Designing a nanobody against a TonB C-terminal domain-containing protein

The target is a TonB C-terminal domain-containing protein from Nitrospira: MNHPAIARTIPSRPDYGWLKDLLKRRIMSLQAYPRLARMQGWEGIVVVRATIKNDGSLLDAVVTESSGYASLDEDALKLMQRACPIRLQHDLGQSHIEVLIPVHYRLE

The starting nanobody, numbered sequentially along its chain, is: QVQLVESGGGLVQTGDSLRLSCAASGRIFSTGGMGWFRQAPGKERELVAAILGFGGDTYYADFAKGRFTISRDNAKNMLYLRMSSLKPEDTAVYYCAALRKLRLRLREEDFDYWGQGTQVTVSS

Here is the predicted structure of the unmutated complex.
């Protein structure tokens, strides 16, 4: 179950840019263009909200912004699942955290 | 906006097969996960089977494995549950349910859209 952070009034929060960068790099290394999407010329950006536990495992992932194509959205979610568990470089400072990860699908 | 209508329930005998259908309308059917839940009298509602948009990945509760098959027909906006080798303990109201957003977790509270249910009764 996700815990939305919108109700929190904490004056400051840790910078998780390192975690987002780590996840983005892992995703890029694993990414392959879905065959149907490549054949149809479908492109877009899928934004995935990933909930990462302090052991690097994936607790949940939700497509928060669709690319407009089911094949790309589904691929992005499966890709996030494959990217985890991820080797954390730093302590999260809490049991889990939510990060927003854009997954880009562009044809060259 | 999303409406789910189940059909195909009824009275059958132990050992029979039955196919439940769920007609879905609305804009998110083809991209979201869908599933079947059931609730027997006096019991909590439980997941029976689900199908995710991830290439048709499926999940089955232990009691359903080997006996039930979930499938979907995106062209017709239909979800199906084929039930075979039915037992009296399968007697329940069966509900079609759908996710609003594509996600990995499959918990009852994550399903946003629900049908009204169809009764399945399995006699001895």
């Amino acid at each position: 179950m996700n815990h939305p952070a919108i109700a929190r009034t904490i004056p400051s929060r840790p910078d998780y840019g390192w975690l987002k960068d780590l996840l983005k790099r892992r995703i890029m290394s694993l990414q392959a263009y879905p065959r149907l999407a490549r054949m149809q010329g479908w492109e877009g950006i899928v934004v995935v909200r990933a909930t990462i536990k302090n052991d690097g495992s994936l607790l949940d992932a939700v497509v928060t912004e669709s690319s407009g194509y089911a094949s790309l959205d589904e691929d992005a979610l499966k890709l996030m699942q494959r990217a985890c568990p991820i080797r954390l470089q730093h302590d999260l400072g809490q049991s889990h955290i939510e990060v927003l990860i854009p997954v880009h699908y562009r044809l060259e | 906006q999303v409406q789910l209508v189940e059909s195909g329930g009824g009275l059958v005998q132990t050992g029979d097969s039955l196919r439940l259908s769920c007609a879905a309308s609305g804009r998110i059917f083809s991209t979201g996960g869908m599933g079947w839940f059931r609730q027997a009298p006096g019991k909590e509602r439980e997941l029976v089977a689900a199908i995710l948009g991830f290439g048709g990945d499926t999940y089955y509760a232990d009691f359903a494995k080997g006996r039930f098959t979930i499938s979907r027909d995106n062209a017709k906006n239909m979800l199906y549950l084929r039930m075979s080798s039915l037992k009296p303990e399968d007697t329940a109201v069966y509900y079609c349910a759908a996710l609003r957003k594509l996600r990995l977790r499959l918990r009852e509270e994550d399903f946003d859209y629900w049908g009204q249910g169809t009764q399945v009764t399995v006699s001895s």

All structures and binding changes here are computed predictions, not experimental observations.

What does G55S do in the nanobody's CDR2 loop? It is predicted to strengthen binding. Gly55 only grazes Glu74 on a target helix, whereas Ser55 hydrogen-bonds to it through both backbone and side chain. The neighboring Phe54 also gains contact with the target's Leu36, Ser71 and Glu74. A small hydroxyl group suits a carboxylate and probably helps seat the loop. This variant becomes the running best.

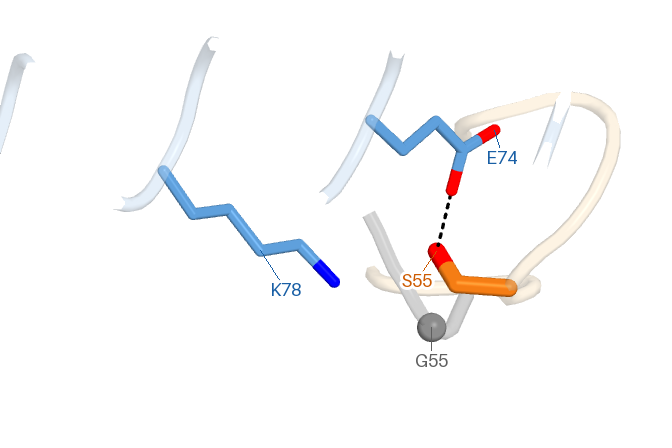
G55S is shown near Glu74 and Lys78, with the old side chain in gray, the new one in orange and target residues in blue. The close-ups each come from a single predicted structure, whose polar contacts are dashed; the discussion ignores those that don't recur across predictions.

How does K101R, in CDR3, compare? Predicted binding is essentially unchanged. Both lysine and arginine rest against Val62 on a target strand, and arginine also brings its positive charge near the target's Arg49. With no evident gain, Lys101 stays.

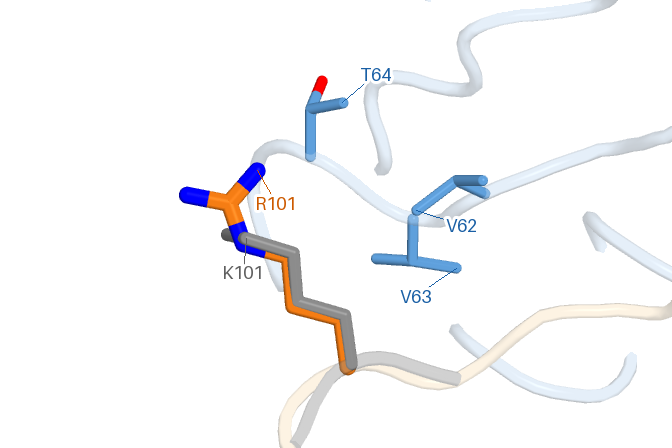
K101R is shown with target residues Val62, Val63 and Thr64.

What happens with K101Y + L102H in CDR3? The modelled interface deteriorates sharply. Tyr101 lies against the target's Val63 instead of Val62. His102 keeps the leucine's backbone hydrogen bond with Val63 and its contacts with Val63, Asp73, Glu74 and Leu77, adding Ala70. A polar ring may fit poorly between valine and leucine, but either substitution could be responsible. Neither is kept.

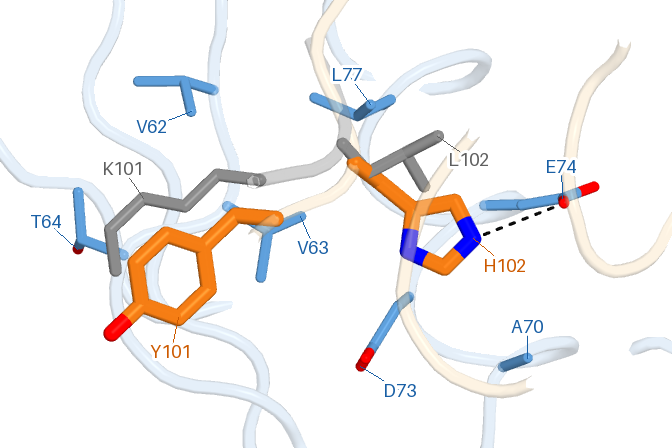
L102H + K101Y is shown with target residues including Val62, Val63, Glu74 and Leu77.

How does F54L + K101I + L102I + R103V fare? This variant is expected to be a much weaker binder and is set aside. It cannot be placed reliably on the target, so its contacts are unknown. Valine cannot reproduce the salt bridge from the nanobody's Arg103 to the target's Asp60, one possible cost among four changes.

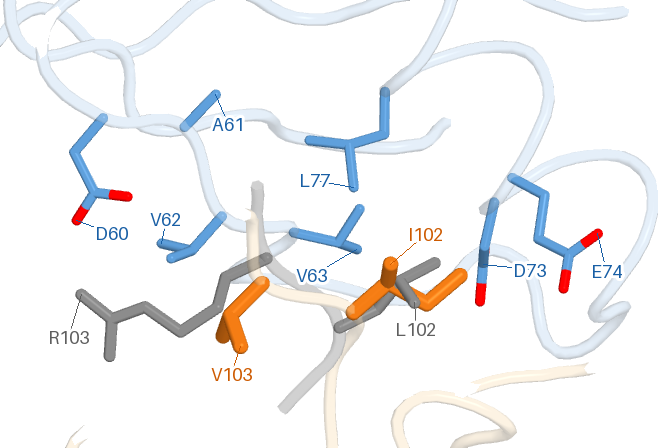
L102I and R103V are shown with target residues including Asp60, Val62, Val63 and Leu77.

What about L104T alone, further along CDR3? It is predicted to weaken binding. Leu104 nestles against the target's Leu58, Ala61, Leu77 and Gln81 and pairs backbones with Ala61. Threonine keeps that pairing and adds hydrogen bonds to Asp60 and the Ala61 backbone, but its side chain packs only with Leu77 and Gln81. CDR2 contacts shift too: Leu52 leaves Glu74, and Phe54 trades Leu36 and Ala70 for Leu77 and Lys78. In this setting the new bonds apparently fail to offset the altered packing, and Leu104 stays.

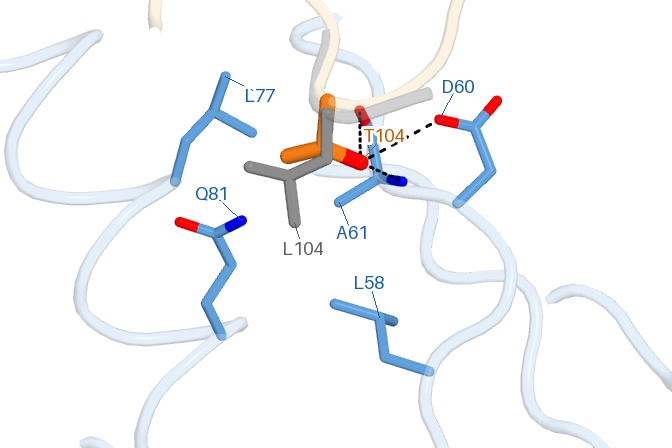
L104T is shown with target residues Leu58, Asp60, Ala61, Leu77 and Gln81.

What follows from L52F + L102F? The pair is predicted to destabilize the complex severely, leaving no dependable binding geometry. Both leucines, one in CDR2 and one in CDR3, touch the target's Glu74, so two aromatic rings might crowd the same stretch of helix. The running best stands.

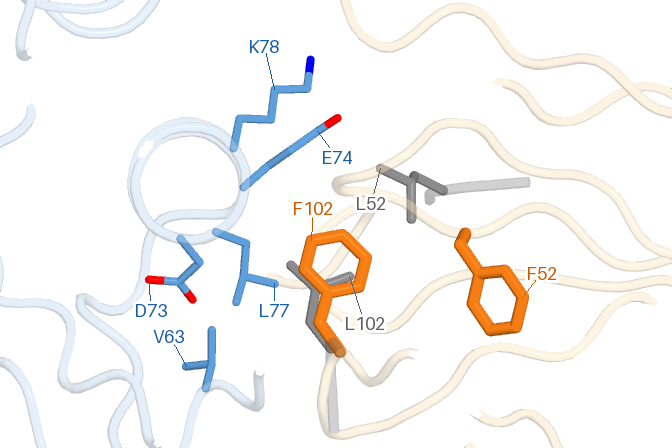
L102F + L52F is shown with target residues including Val63, Glu74 and Leu77.

How does F54A + D57T + K101E + R105N turn out? It is predicted to bind worse. Ala54 merely brushes the target's Ala70 and Glu74, and Thr57 loses the aspartate's salt bridge to Lys78. Glu101 still meets Val62, while Asn105 hydrogen-bonds to Leu59 and Asp60 but gives up the arginine's salt bridge with Asp60. Leu52 and Leu104 each lose a contact too. Removing two charge pairs is a plausible cause, though neither loss is isolated. The variant is dropped.

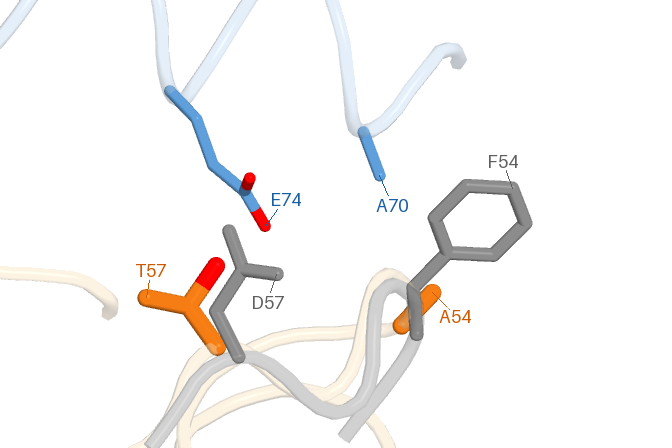
F54A and D57T are shown near target residues Ala70 and Glu74, with the old binder laid onto the new pose.

What is the effect of F54H + K101M + L104P + R105K? Predicted binding weakens greatly, and no trustworthy complex emerges. Proline lacks a backbone NH, so at position 104 it could disrupt pairing with the target's Ala61, although the other three substitutions may contribute. None is carried forward.

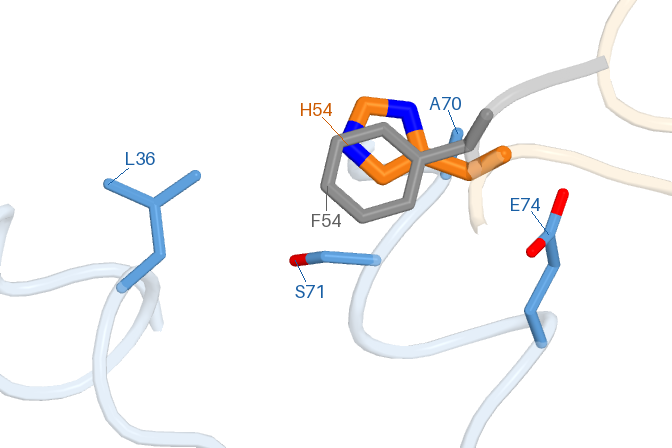
F54H is shown near target residues Leu36, Ala70, Ser71 and Glu74, with the variant laid onto the earlier design's pose.

What does F54Y change? The modelled interface is about as good as before. Tyrosine reproduces the phenylalanine's contacts with the target's Leu36, Ala70, Ser71 and Glu74, including the backbone hydrogen bond to Glu74. Its extra hydroxyl finds no partner, and Phe54 remains.

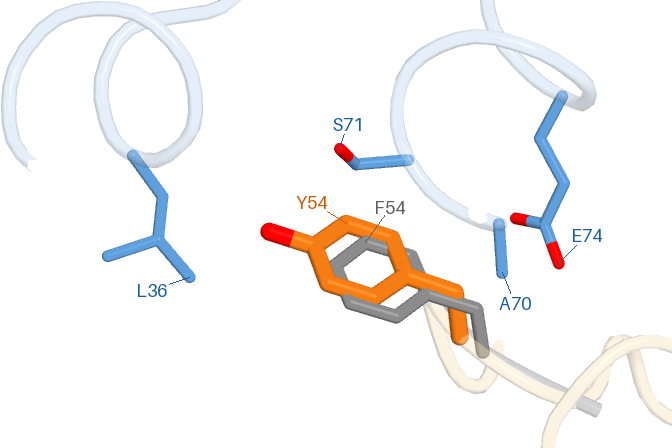
F54Y is shown with target residues Leu36, Ala70, Ser71 and Glu74.

What comes of L52I + L104T? The pair is predicted to strengthen binding greatly. Thr104 makes the same hydrogen bonds to the target's Asp60 and Ala61 as it did alone, while Ile52 has less contact with Glu74 than leucine had. Since L104T alone is unfavorable, Ile52 makes the difference in this pairing, but the contacts do not show why. Its branched side chain might change how the loops settle. Both substitutions enter the running best.

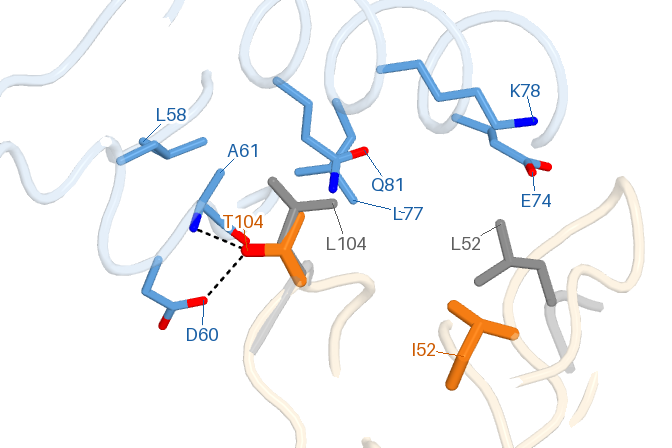
L104T + L52I is shown with target residues including Asp60, Ala61, Glu74 and Leu77.

How does I28P + T31P + F54A + K101R perform? The modelled interface improves. Ala54 gives up the ring's contacts with the target's Ala70 and Ser71 but keeps the backbone hydrogen bond to Glu74. Arg101 now reaches Thr64 as well as Val62, despite lying near Arg49. Positions 28 and 31 in CDR1 make no lasting contact before or after, though prolines could stiffen that loop. No single substitution can be credited, and all four join the running best.

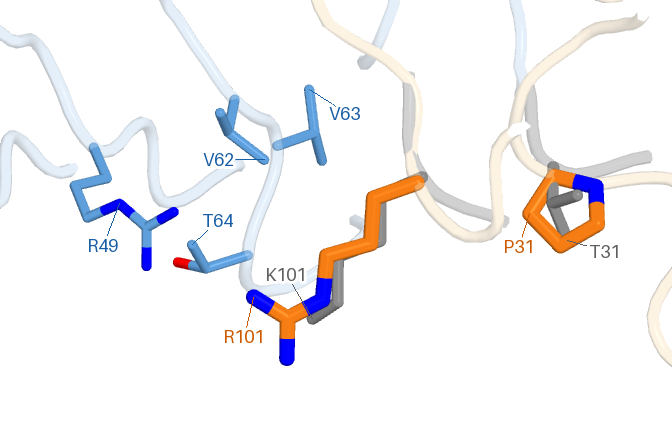
K101R and T31P are shown with target residues Arg49, Val62, Val63 and Thr64.

Where does M34S + R105N lead? It is expected to give a far weaker binder and is not kept. Asn105 retains the arginine's contacts with the target's Asp60 and adds a hydrogen bond to the Leu59 backbone, while Arg101 loses Thr64. Such small shifts hardly explain the drop. Position 34 in CDR1 stays clear of the target, but methionine there may support the nanobody's fold, and losing a positive charge near Asp60 could also matter.

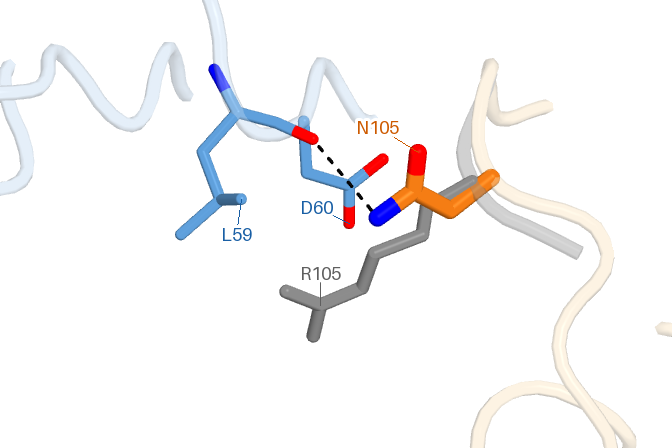
R105N is shown with target residues Leu59 and Asp60.

And R105W by itself? It is predicted to bind much worse, with no reliable placement on the target. Arg105 lies against the target's Asp60 and hydrogen-bonds to it through the backbone. A bulky, neutral ring probably suits this acidic spot less well than a flexible, positive side chain. Arg105 stays.

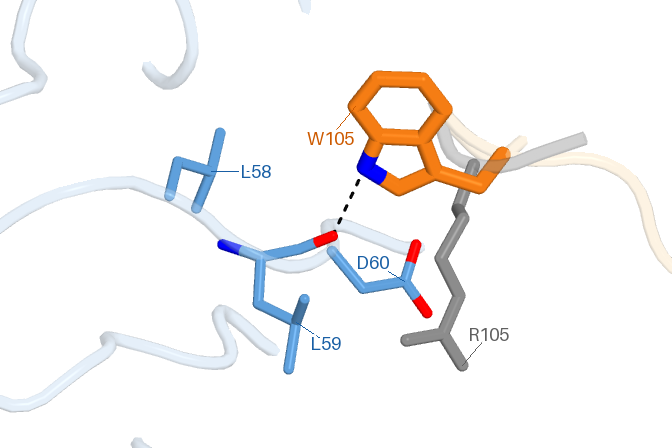
R105W is shown with target residues Leu58, Leu59 and Asp60.

What results from I52L + S55G + R101H + T104L? The modelled interface deteriorates greatly. Three of these restore starting residues: Leu52 just grazes the target's Glu74, Gly55 loses both hydrogen bonds to it, and Leu104 loses the threonine's side-chain bonds to Asp60 and Ala61. His101 touches Val62 but not Thr64. This fits the earlier gains without separating their contributions, and the running best is unchanged.

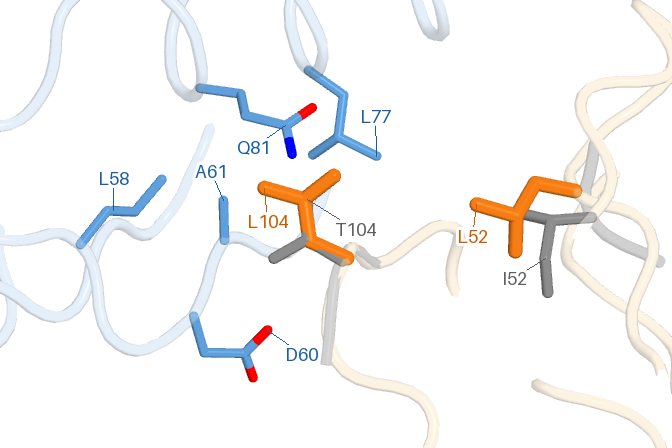
T104L and I52L are shown with target residues including Asp60, Ala61, Leu77 and Gln81.

What does G53P + A54N + L102I + T104I do? It is predicted to destabilize the complex substantially. In CDR2, Pro53 only skims the target's Glu74, as glycine did, and Asn54 adds contact with Ala70 and Glu74. Ile102 keeps its backbone bond but loses side-chain contact with Val63 and Asp73. Ile104 packs more widely, reaching Leu58, yet has no hydroxyl for Asp60 and Ala61. The CDR3 losses may outweigh the added packing, or proline may strain CDR2. The variant is discarded.

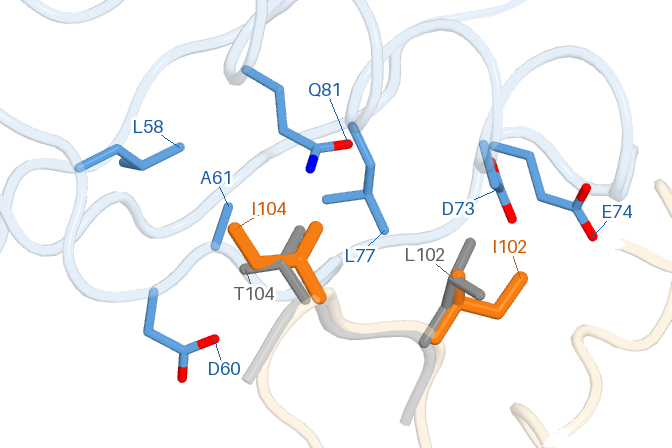
L102I and T104I are shown with target residues including Asp60, Ala61, Asp73 and Leu77.

How about G53P + S55L + D57N + L102F? Binding is predicted to be far worse, and the binding geometry is too uncertain to read. Leu55 lacks the hydroxyl that bonds to the target's Glu74, Asn57 lacks the charge that pairs with Lys78, and Phe102 adds bulk between strand and helix. Any of these, or the proline, could matter. None is adopted.

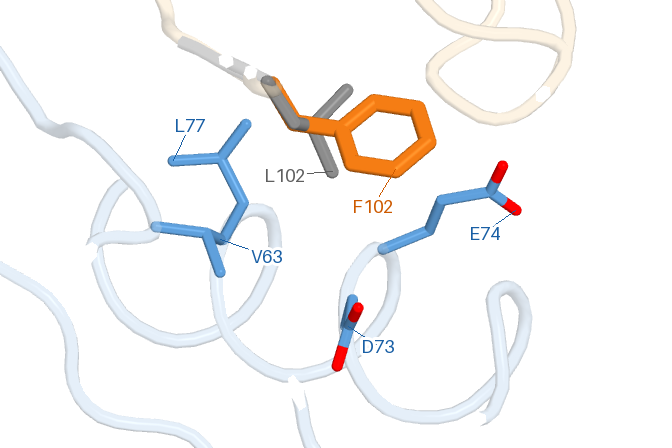
L102F is shown with target residues Val63, Asp73, Glu74 and Leu77.

What is the outcome of E108A in CDR3? Predicted binding stays about level. Neither glutamate nor alanine makes a persistent contact with the target, so this charge seems unimportant to the interface. The running best keeps Glu108.

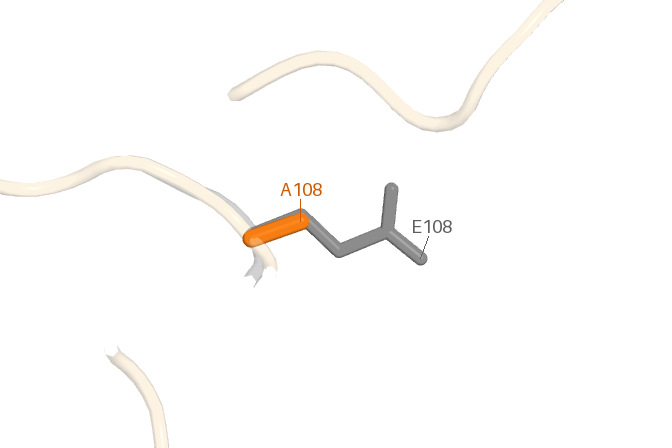
E108A is shown, with no target residue close enough to be drawn.

What happens with S55Y + R101E + L102N + T104L? This variant is expected to be a much weaker binder, and no credible complex is obtained. It replaces the small hydroxyl residues that bond to the target's Glu74, Asp60 and Ala61, reverses the charge at 101, and puts a polar amide beside the target's Val63 and Leu77. Their separate effects cannot be told apart, and the variant is dropped.

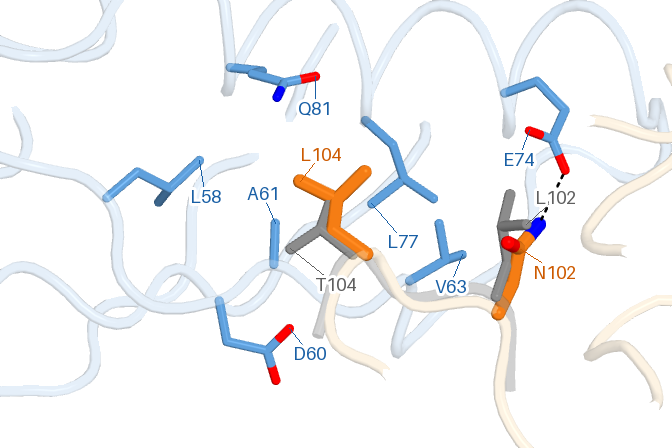
L102N and T104L are shown with target residues including Asp60, Ala61, Val63 and Leu77.

The overall best design carries I28P + T31P + L52I + F54A + G55S + K101R + L104T. It has a confidently modelled interface and is predicted to bind far better than the starting nanobody.

Its sequence is: QVQLVESGGGLVQTGDSLRLSCAASGRPFSPGGMGWFRQAPGKERELVAAIIGASGDTYYADFAKGRFTISRDNAKNMLYLRMSSLKPEDTAVYYCAALRRLRTRLREEDFDYWGQGTQVTVSS

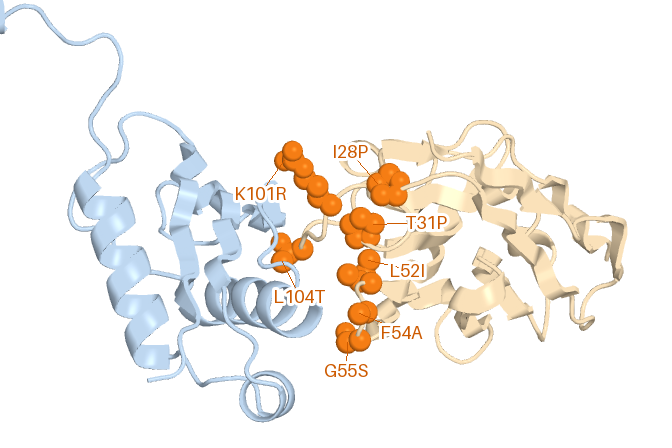
The whole final complex is shown with the target in pale blue, the binder in pale orange and side chains that differ from the start as orange spheres.

Against this target, the predictions favor a CDR3 that runs along the strand from Asp60 to Thr64, pairing the backbones of nanobody positions 102 and 104 with Val63 and Ala61. Leu102 supplies a nonpolar side chain between that strand and the helix bearing Leu77. Every variant replacing it is predicted to bind far worse, though each carries other changes. Thr104 offers a small hydroxyl to Asp60 and Ala61, but is favored only alongside Ile52. Arginines at 103 and 105 suit the acidic Asp60, with Arg103 forming a salt bridge, and either lysine or arginine serves at 101 over Val62.

On the target's helix, the predictions favor a small hydrogen-bond donor, Ser55, at Glu74 and a negative charge, Asp57, opposite Lys78, though the latter is never tested alone. Nanobody position 54 can keep its backbone bond to Glu74 without an aromatic ring. The clearest thing to avoid is tryptophan at 105. Combined substitutions also caution against bulky or polar residues at 102, proline at 53 or 104, and removing the charges that face the target's Asp60 and Lys78.